The target is a bacterial DUF523 domain-containing protein, with this sequence: MLVSACLLGCRCRWDGRDKLDAALVGRIGSDAVAFCPEEAAGLGTPRPRASFQGGDGEAVWSGKARVLDEHGRDVTRDFKRGAARALAAALGAGLTSAVLKEGSPSCGTGWVEVEGVRVGGVGVTAALFARAGLMTAPA

We start from an antibody Fv, a pair of heavy and light variable domains: VH: QVQLQQSGAELMKPGASVKISCKATGYIFTHYLLEWVKQRPGHGLEWIGEILPVVDLINYNEKFKGKATFTADTSSNTAYMQLSSLTSEDSAVYYCARFDYTGTKSVFYWGQGTSVTVSS VL: DIKMTQSPSSMYASLGERVTITCKASQDINNFLSWFQQKPGKSPKTLIYRASNLADGVPSRFSGSGSGQDYSLTISSLEYEDMGIYYCLQYYKFPKTFGSGTKLEIK

Here is the predicted structure of the unmutated complex.
Amino acid sequence: MLVSACLLGCRCRWDGRDKLDAALVGRIGSDAVAFCPEEAAGLGTPRPRASFQGGDGEAVWSGKARVLDEHGRDVTRDFKRGAARALAAALGAGLTSAVLKEGSPSCGTGWVEVEGVRVGGVGVTAALFARAGLMTAPA
Amino acid sequence: QVQLQQSGAELMKPGASVKISCKATGYIFTHYLLEWVKQRPGHGLEWIGEILPVVDLINYNEKFKGKATFTADTSSNTAYMQLSSLTSEDSAVYYCARFDYTGTKSVFYWGQGTSVTVSS
Amino acid sequence: DIKMTQSPSSMYASLGERVTITCKASQDINNFLSWFQQKPGKSPKTLIYRASNLADGVPSRFSGSGSGQDYSLTISSLEYEDMGIYYCLQYYKFPKTFGSGTKLEIK
Repeated sequence: MLVSACLLGCRCRWDGRDKLDAALVGRIGSDAVAFCPEEAAGLGTPRPRASFQGGDGEAVWSGKARVLDEHGRDVTRDFKRGAARALAAALGAGLTSAVLKEGSPSCGTGWVEVEGVRVGGVGVTAALFARAGLMTAPA
Repeated sequence: QVQLQQSGAELMKPGASVKISCKATGYIFTHYLLEWVKQRPGHGLEWIGEILPVVDLINYNEKFKGKATFTADTSSNTAYMQLSSLTSEDSAVYYCARFDYTGTKSVFYWGQGTSVTVSS
Repeated sequence: DIKMTQSPSSMYASLGERVTITCKASQDINNFLSWFQQKPGKSPKTLIYRASNLADGVPSRFSGSGSGQDYSLTISSLEYEDMGIYYCLQYYKFPKTFGSGTKLEIK
């Protein structure tokens, strides 16, 4: 199973911290493949916080939304490229499922922030995984 | 074993187009990023772009947009790169490569190369 | 685009000598760097990925090190079969960019 790297203790979040989930680590053991789509996209750690404009990750793939960082830079292309690398990593490892960090503009599975407001929706990576038939679950 | 078999050498005239093939064996073609790279004698290596066939996702180097076009045929496990409006600057060896992005590995597996010569 | 400055452009070294080749990135690439060897008439071969990990089948005399913007490839004891051209590649930011190459010759 592919797992957002910060959930496994990697300090790759936008603020340079992790979100270690000890219960998850105990449950999946050493079989997890850790991956951070935002770091793999070359966005840096730490990096400016990113959020959606115009819709969620599905809207991004449909060309109807974009991702901006807190400095107003358009990072939509970077998020798409990181998602592609995450999908290739999962499929190349023969994985059919992923556990993704909830609420993230890349990995959110149930909600994200669009223009500062929490809404039901998915991150850019989560949306691409769904399009490719990978199962996703929140953490 | 992973193998990428490229089409043979091409001798072309200026203004023509050429289509280079890259046939994949030994792995699930749709599941990996496939890269295209240009090598001119004495000029090193240049990344042209990549394709992820499972979702038909293409990233071009902006320098090659309009010059290179990628396609993939999943029924024959073959990727293609078409180069348009050929000039002498397009004379090079072109490689396809599989980008093995499996967790902590970022390994390229290279085809044998295709020489394209554009004569004046 | 991230510029990769590779040094030296060419060098001569003796069998058994320790050889070091460097790449400097114009910005932090977070260890998203690979080293390749290209022998005459052959396609490139991956030596090192993610700055310091030895690819399968590569002799242990090869090693990679560095972080941030500064990276090195070291051959601990040069062998005749190591002659060729060495390239670095950053794959952190798009477009991916190669160093200009280092031609290694045996004297």

The site is mostly helical. Target residues Asp78, Arg81 and Arg85 supply charge, while Ala84, Leu87, Ala88 and Leu91 offer a nonpolar surface, joined by Phe35, Trp61, Leu128 and Ala132. Another stretch runs from Glu39 into a loop at Gly42.

I call binder residues heavy or light, numbered sequentially along each chain rather than by an antibody convention. Each round mutates the working design, the best one so far. Every structure and every change in binding here is predicted, not measured.

## Round 1: Two tyrosines

When heavy Y101W/light Y91M is introduced into the starting design, predicted binding holds steady. In CDR-H3, tryptophan keeps the tyrosine's contacts with target Phe35 and Arg85 and also reaches Ala89. In CDR-L3, position 91 hydrogen-bonds to target Arg85 through its backbone, which methionine can do too. Together they bring no clear gain, so we keep neither.

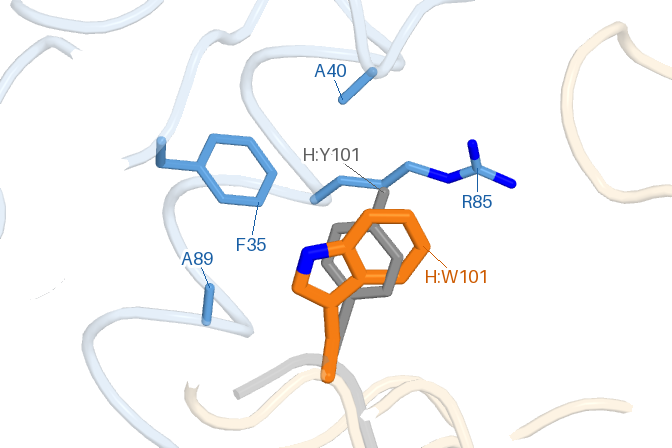
Heavy Y101W beside target Phe35, Ala40, Arg85 and Ala89, with the old side chain gray, the new one orange and target residues blue. The close-ups each come from a single predicted structure, whose polar contacts are dashed; the text follows the consensus of the predictions, so the two can differ.

## Round 2: Two histidines

With heavy Y32H/light F94H in place, the target is predicted to be engaged better. Heavy Tyr32, in CDR-H1, lies against target Gly92 and hydrogen-bonds to its backbone, whereas histidine only grazes it. Light Phe94, in CDR-L3, touches target Arg81 and Arg85, and histidine keeps just Arg81. Elsewhere, heavy Leu33 loses target Ala88, and heavy Asn59 lets go of target Arg81.

These losses don't explain the gain, and we cannot credit either mutation separately. Both enter the working design.

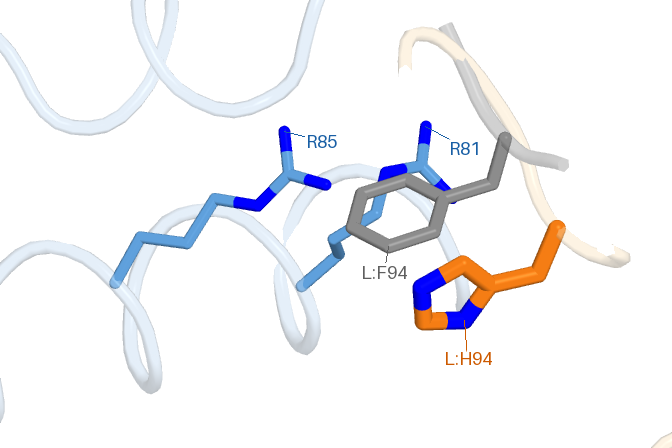
Light F94H beside target Arg81 and Arg85.

## Round 3: Heavy position 33

Heavy L33F makes predicted binding stronger. In the working design, this CDR-H1 leucine hardly reaches target Arg85. Phenylalanine rests against target Ala84, Arg85 and Ala88, although heavy Leu52 loses its contact with target Leu87. Alanines leave room on a helix surface, and the broad ring plausibly fills that room better. We carry it forward.

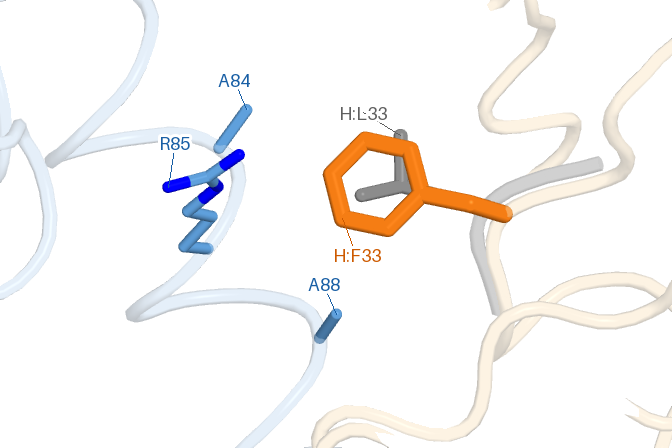
Heavy L33F with target Ala84, Arg85 and Ala88.

## Round 4: The first loop of each chain

We next modify the binder through heavy H31L/light F32N, and its predicted affinity falls sharply. Beforehand, heavy His31 sits against target Leu91, and light Phe32 against target Ala40. Afterward, the binder cannot be placed reliably on the target, so I have no new contacts to interpret. Either mutation, or their combination, could be responsible, and we drop both.

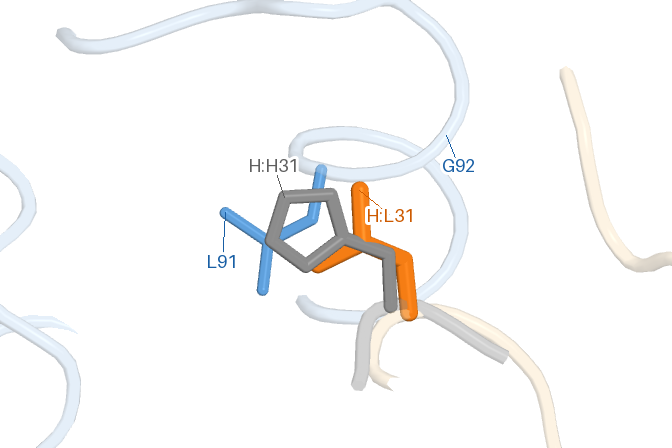
Heavy H31L near target Leu91 and Gly92.

## Round 5: Heavy position 103

Our note on heavy G103S is that the binder is expected to bind about as before. This CDR-H3 glycine skims target Phe35 and Ala89, and serine extends that faint contact to Val33 and Ala34. Heavy Leu57 picks up target Ala84 and light Lys93 picks up target Gly42, while light Tyr92 loses its backbone hydrogen bond to target Arg81. There seems to be room for a small side chain but little reward, so glycine stays.

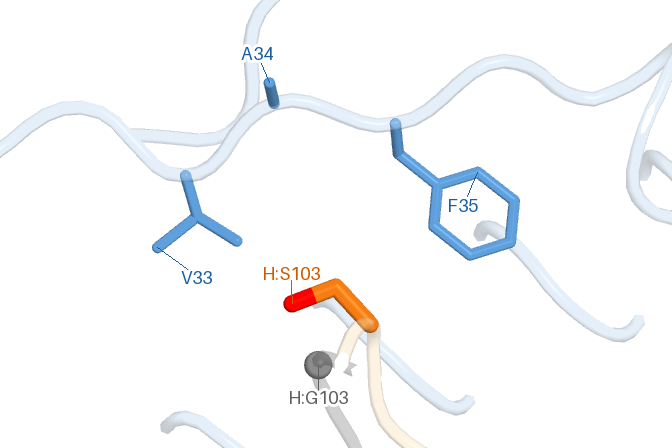
Heavy G103S beside target Val33, Ala34 and Phe35.

## Round 6: Heavy positions 31 and 103

Computed binding, given heavy H31F/G103S, drops steeply. Phenylalanine touches target Leu91 just as histidine does, and the serine has no lasting contact. Across the interface, light Tyr92 loses its hydrogen bonds to target Gly42 and Arg81, and light Lys93 no longer lies against that arginine.

Since the serine alone is neutral, suspicion falls on replacing heavy His31, whose size or polarity may matter. That would fit round 4, though neither round changes it alone. The working design stands.

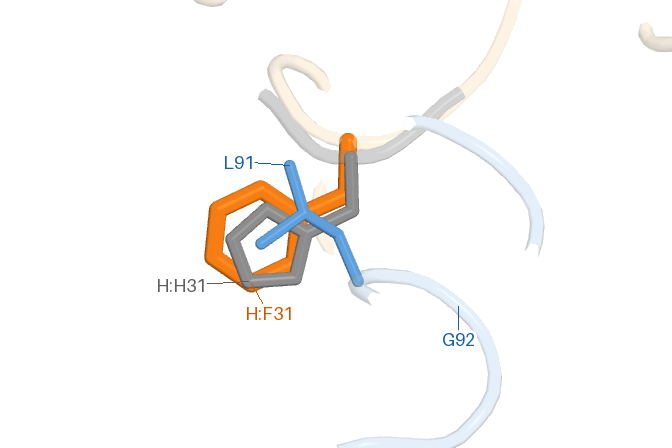
Heavy H31F near target Leu91 and Gly92.

## Round 7: A hydroxyl in CDR-L3

When light Y92F goes into the working design, modelled binding is about the same. The ring still lies on target Gly42, but without the hydroxyl it makes no hydrogen bond to that residue's backbone. Its own backbone bond to target Arg81 also disappears. Those bonds apparently bring little net benefit here, perhaps because water can substitute. We keep the tyrosine.

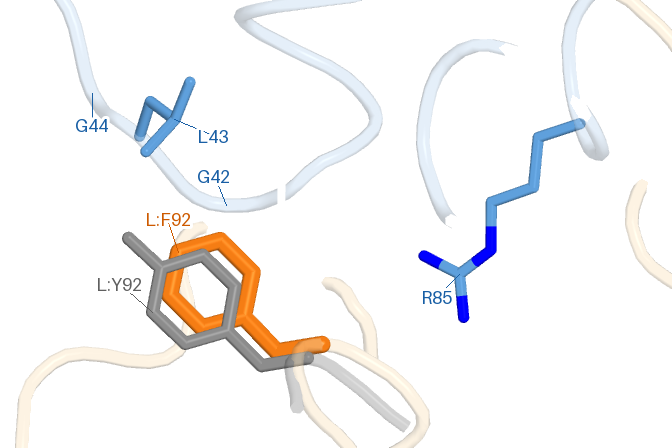
Light Y92F with target Gly42, Leu43, Gly44 and Arg85.

## Round 8: Light positions 91 and 93

With light Y91W/K93Y in place, the target is predicted to be engaged less well. Tryptophan preserves the backbone hydrogen bond to target Arg85. Light Lys93 forms a salt bridge with target Asp78 and lies along Arg81, despite their like charges; tyrosine gives this up to touch target Gly42. Between them, light Tyr92 shifts its hydrogen bonds from target Gly42 and Arg81 to Glu39 and Arg85. Heavy Leu57 also gains target Ala84.

The lost salt bridge is a plausible cost, but so is the added bulk in this loop. We take neither mutation.

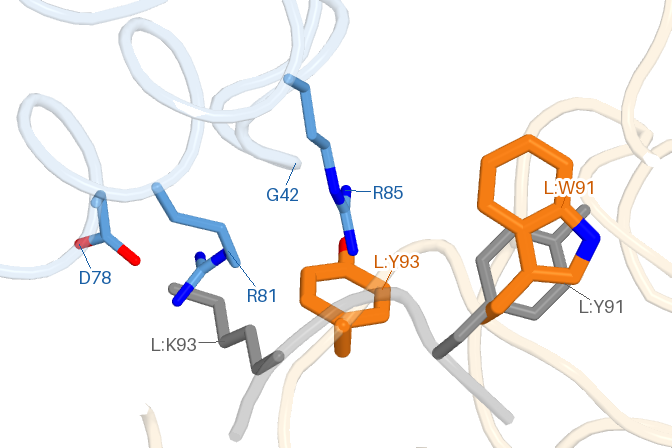
Light Y91W/K93Y among target Gly42, Asp78, Arg81 and Arg85.

## Round 9: Valine at light 92

Light Y92V strengthens predicted binding. Valine gives up the tyrosine's packing and hydrogen bond with target Gly42, retaining only the backbone bond to target Arg81. The contacts alone don't explain the improvement. One possibility is that a compact, branched side chain favors a loop shape that suits the target. Valine joins the working design.

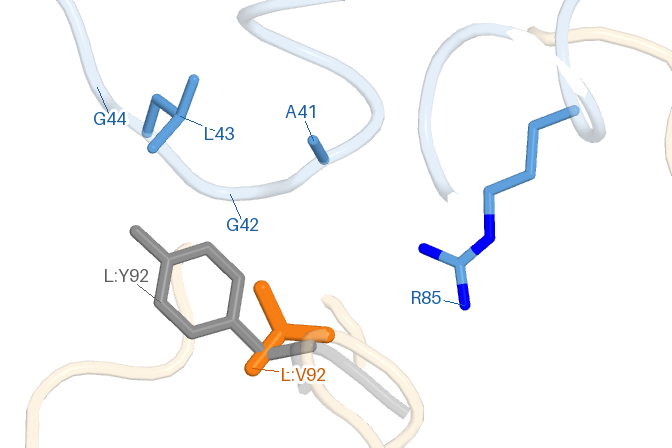
Light Y92V near target Ala41 through Gly44 and Arg85.

## Round 10: Serine and arginine

We now change the binder through heavy G103S/light K93R, and its computed affinity holds steady. Serine again only brushes target Val33, Ala34, Phe35 and Ala89. Arginine reproduces lysine's salt bridge to target Asp78 and its contact with the similarly charged Arg81. The chemistry scarcely changes, and we adopt neither.

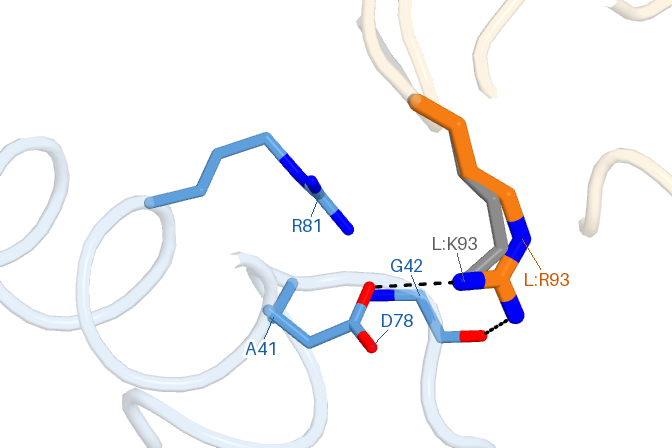
Light K93R with target Ala41, Gly42, Asp78 and Arg81.

## Round 11: Light position 32

For light F32V, the prediction is that the binder holds the target about as well as before. Shrinking this CDR-L1 side chain removes its contact with target Ala40, while heavy Gly103 gains a backbone-to-backbone hydrogen bond with target Ala89. Either the ring contributes little or the new bond offsets its loss. Phenylalanine stays.

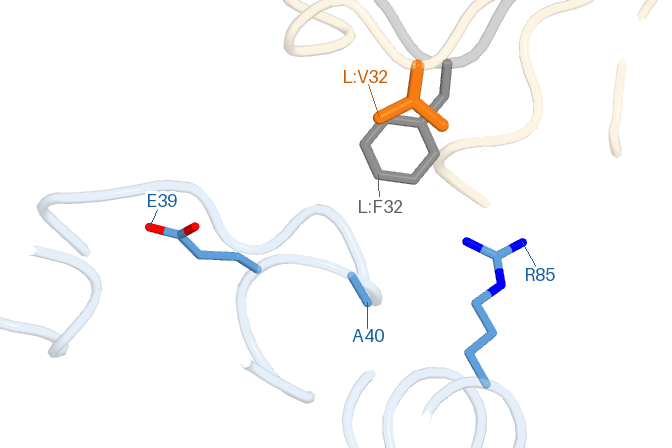
Light F32V beside target Glu39, Ala40 and Arg85.

## Round 12: Arginine alone

Predicted binding, given light K93R by itself, stays level. Like lysine, arginine pairs with target Asp78 and rests against Arg81. This agrees with round 10 and suggests that either long, positive side chain can do the job. We keep lysine.

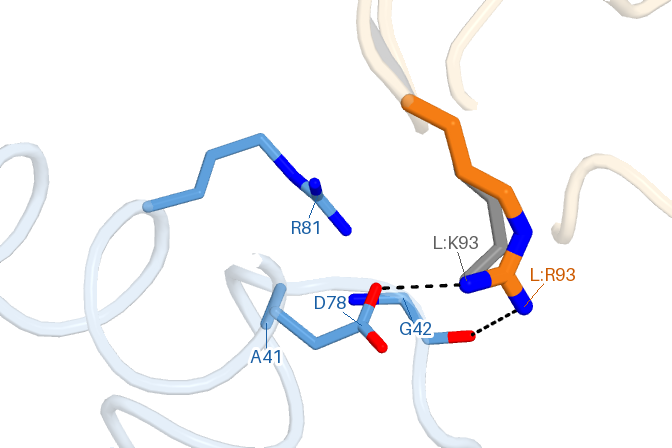
Light K93R near target Asp78 and Arg81, with Ala41 and Gly42.

## Round 13: Glutamate at light 92

When light V92E is introduced, predicted binding declines severely. Yet glutamate keeps the backbone hydrogen bond to target Arg81, adds another to Arg85 and touches Gly42, so lost contacts are not the explanation. Tyrosine, phenylalanine and valine are all uncharged and all fare better. I infer a cost from partly burying a carboxylate, which finds no salt bridge despite the nearby arginines. Valine remains.

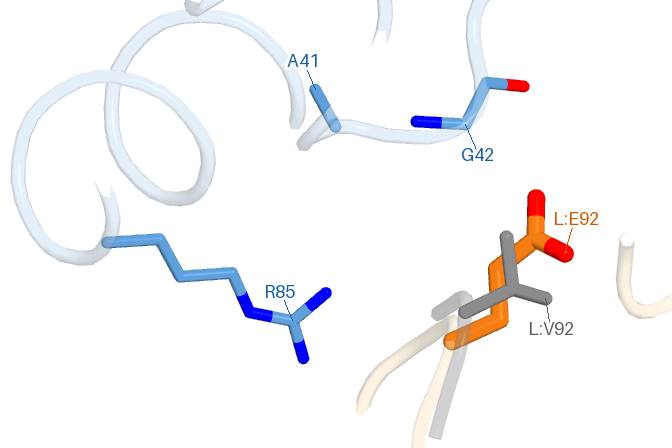
Light V92E beside target Ala41, Gly42 and Arg85.

## Round 14: Light position 30

With light N30R in place, the target is modelled as engaged about equally well. The CDR-L1 asparagine only just reaches target Gly42, while arginine hydrogen-bonds to its backbone and lies across Gly42 and Gly44. Pinning down a long, flexible side chain may cost as much as those contacts return. We leave it out.

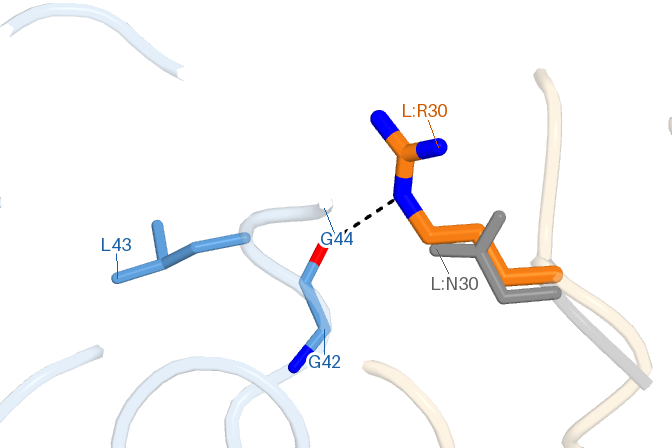
Light N30R with target Gly42, Leu43 and Gly44.

## Round 15: Heavy position 100

Heavy D100L makes no real difference to predicted binding. Although this position lies in CDR-H3, neither aspartate nor leucine keeps in touch with the target, which probably explains why removing a charge matters so little. The working design is unchanged.

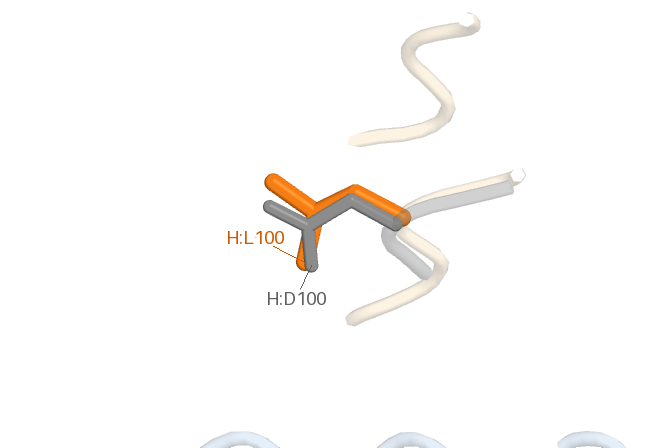
Heavy D100L, with no target residue close enough to draw.

## Round 16: A hydroxyl in CDR-H3

We alter the binder through heavy Y101F, and its expected affinity holds level. Both rings sit against target Phe35 and Arg85. Together with the tryptophan in round 1, this suggests that the aromatic surface makes the contact and the hydroxyl is dispensable. Tyrosine stays.

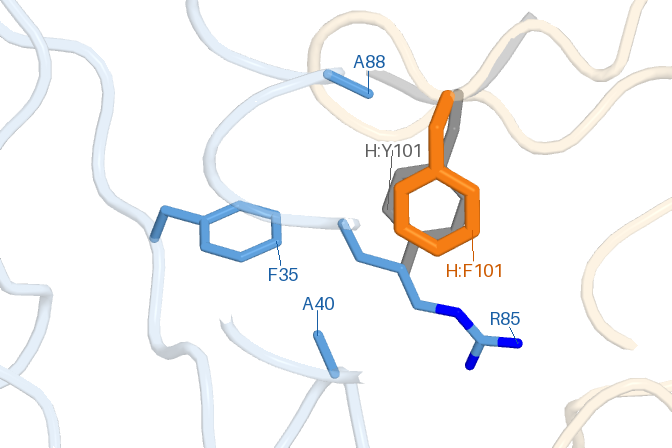
Heavy Y101F among target Phe35, Ala40, Arg85 and Ala88.

## Round 17: Heavy 55 and light 94

Our note on heavy V55I/light H94N is that the binder is predicted to bind worse. In CDR-H2, valine nestles against target Leu87, Leu128, Arg131 and Ala132, and the larger isoleucine loses Arg131. In CDR-L3, asparagine barely reaches target Arg81, where histidine makes firm contact. Heavy Tyr101 does gain target Ala40. A poorer fit at either mutated position could explain the decline, and we discard both changes.

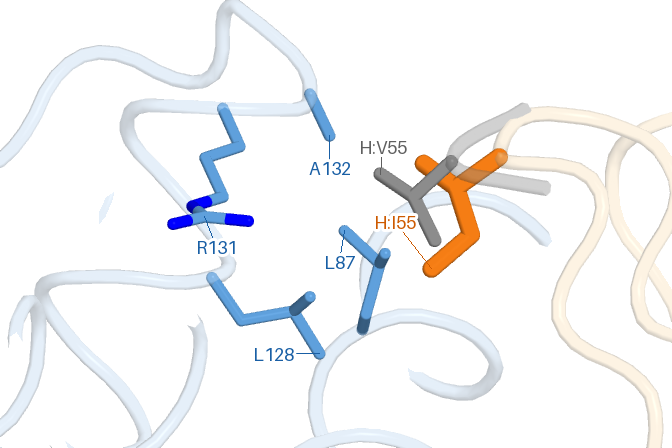
Heavy V55I with target Leu87, Leu128, Arg131 and Ala132.

## The design and its target

The best design overall has this sequence: VH: QVQLQQSGAELMKPGASVKISCKATGYIFTHHFLEWVKQRPGHGLEWIGEILPVVDLINYNEKFKGKATFTADTSSNTAYMQLSSLTSEDSAVYYCARFDYTGTKSVFYWGQGTSVTVSS VL: DIKMTQSPSSMYASLGERVTITCKASQDINNFLSWFQQKPGKSPKTLIYRASNLADGVPSRFSGSGSGQDYSLTISSLEYEDMGIYYCLQYVKHPKTFGSGTKLEIK

It carries heavy Y32H/L33F and light Y92V/F94H. It is predicted to bind far better than the start, with a confidently modelled interface.

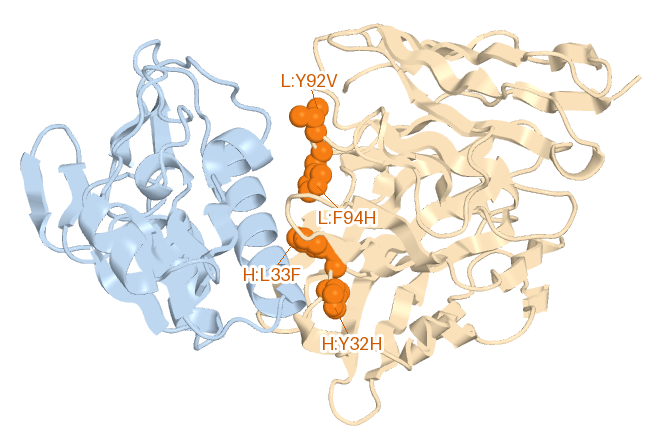
The final complex, with the target pale blue, the binder pale orange and side chains that differ from the start as orange spheres.

So what does this target want? On the heavy chain, the predictions favor nonpolar cover for the target's helices. Heavy Phe33 supplies a ring over target Ala84, Arg85 and Ala88, and heavy position 101 supplies another against target Phe35 and Arg85. Heavy Val54, Val55 and Leu57 meet target Leu91, Leu87 and Trp61, respectively. Histidine appears worth keeping at heavy 31, beside target Leu91.

On the light chain, they favor a CDR-L3 that offers its backbone to target Arg81 and Arg85, with a compact, uncharged valine at 92 and lysine or arginine at 93 to pair with target Asp78. Histidines at light 94 and heavy 32 are favored as a pair.

The predictions argue against glutamate at light 92 and, less certainly because the mutations come in pairs, against hydrophobic replacements at heavy 31, light Y91W/K93Y and heavy V55I/light H94N. Nor do they reward extra contacts with the target's Gly42 loop for their own sake. They favor filling the space over the helix while keeping light 92 small and neutral.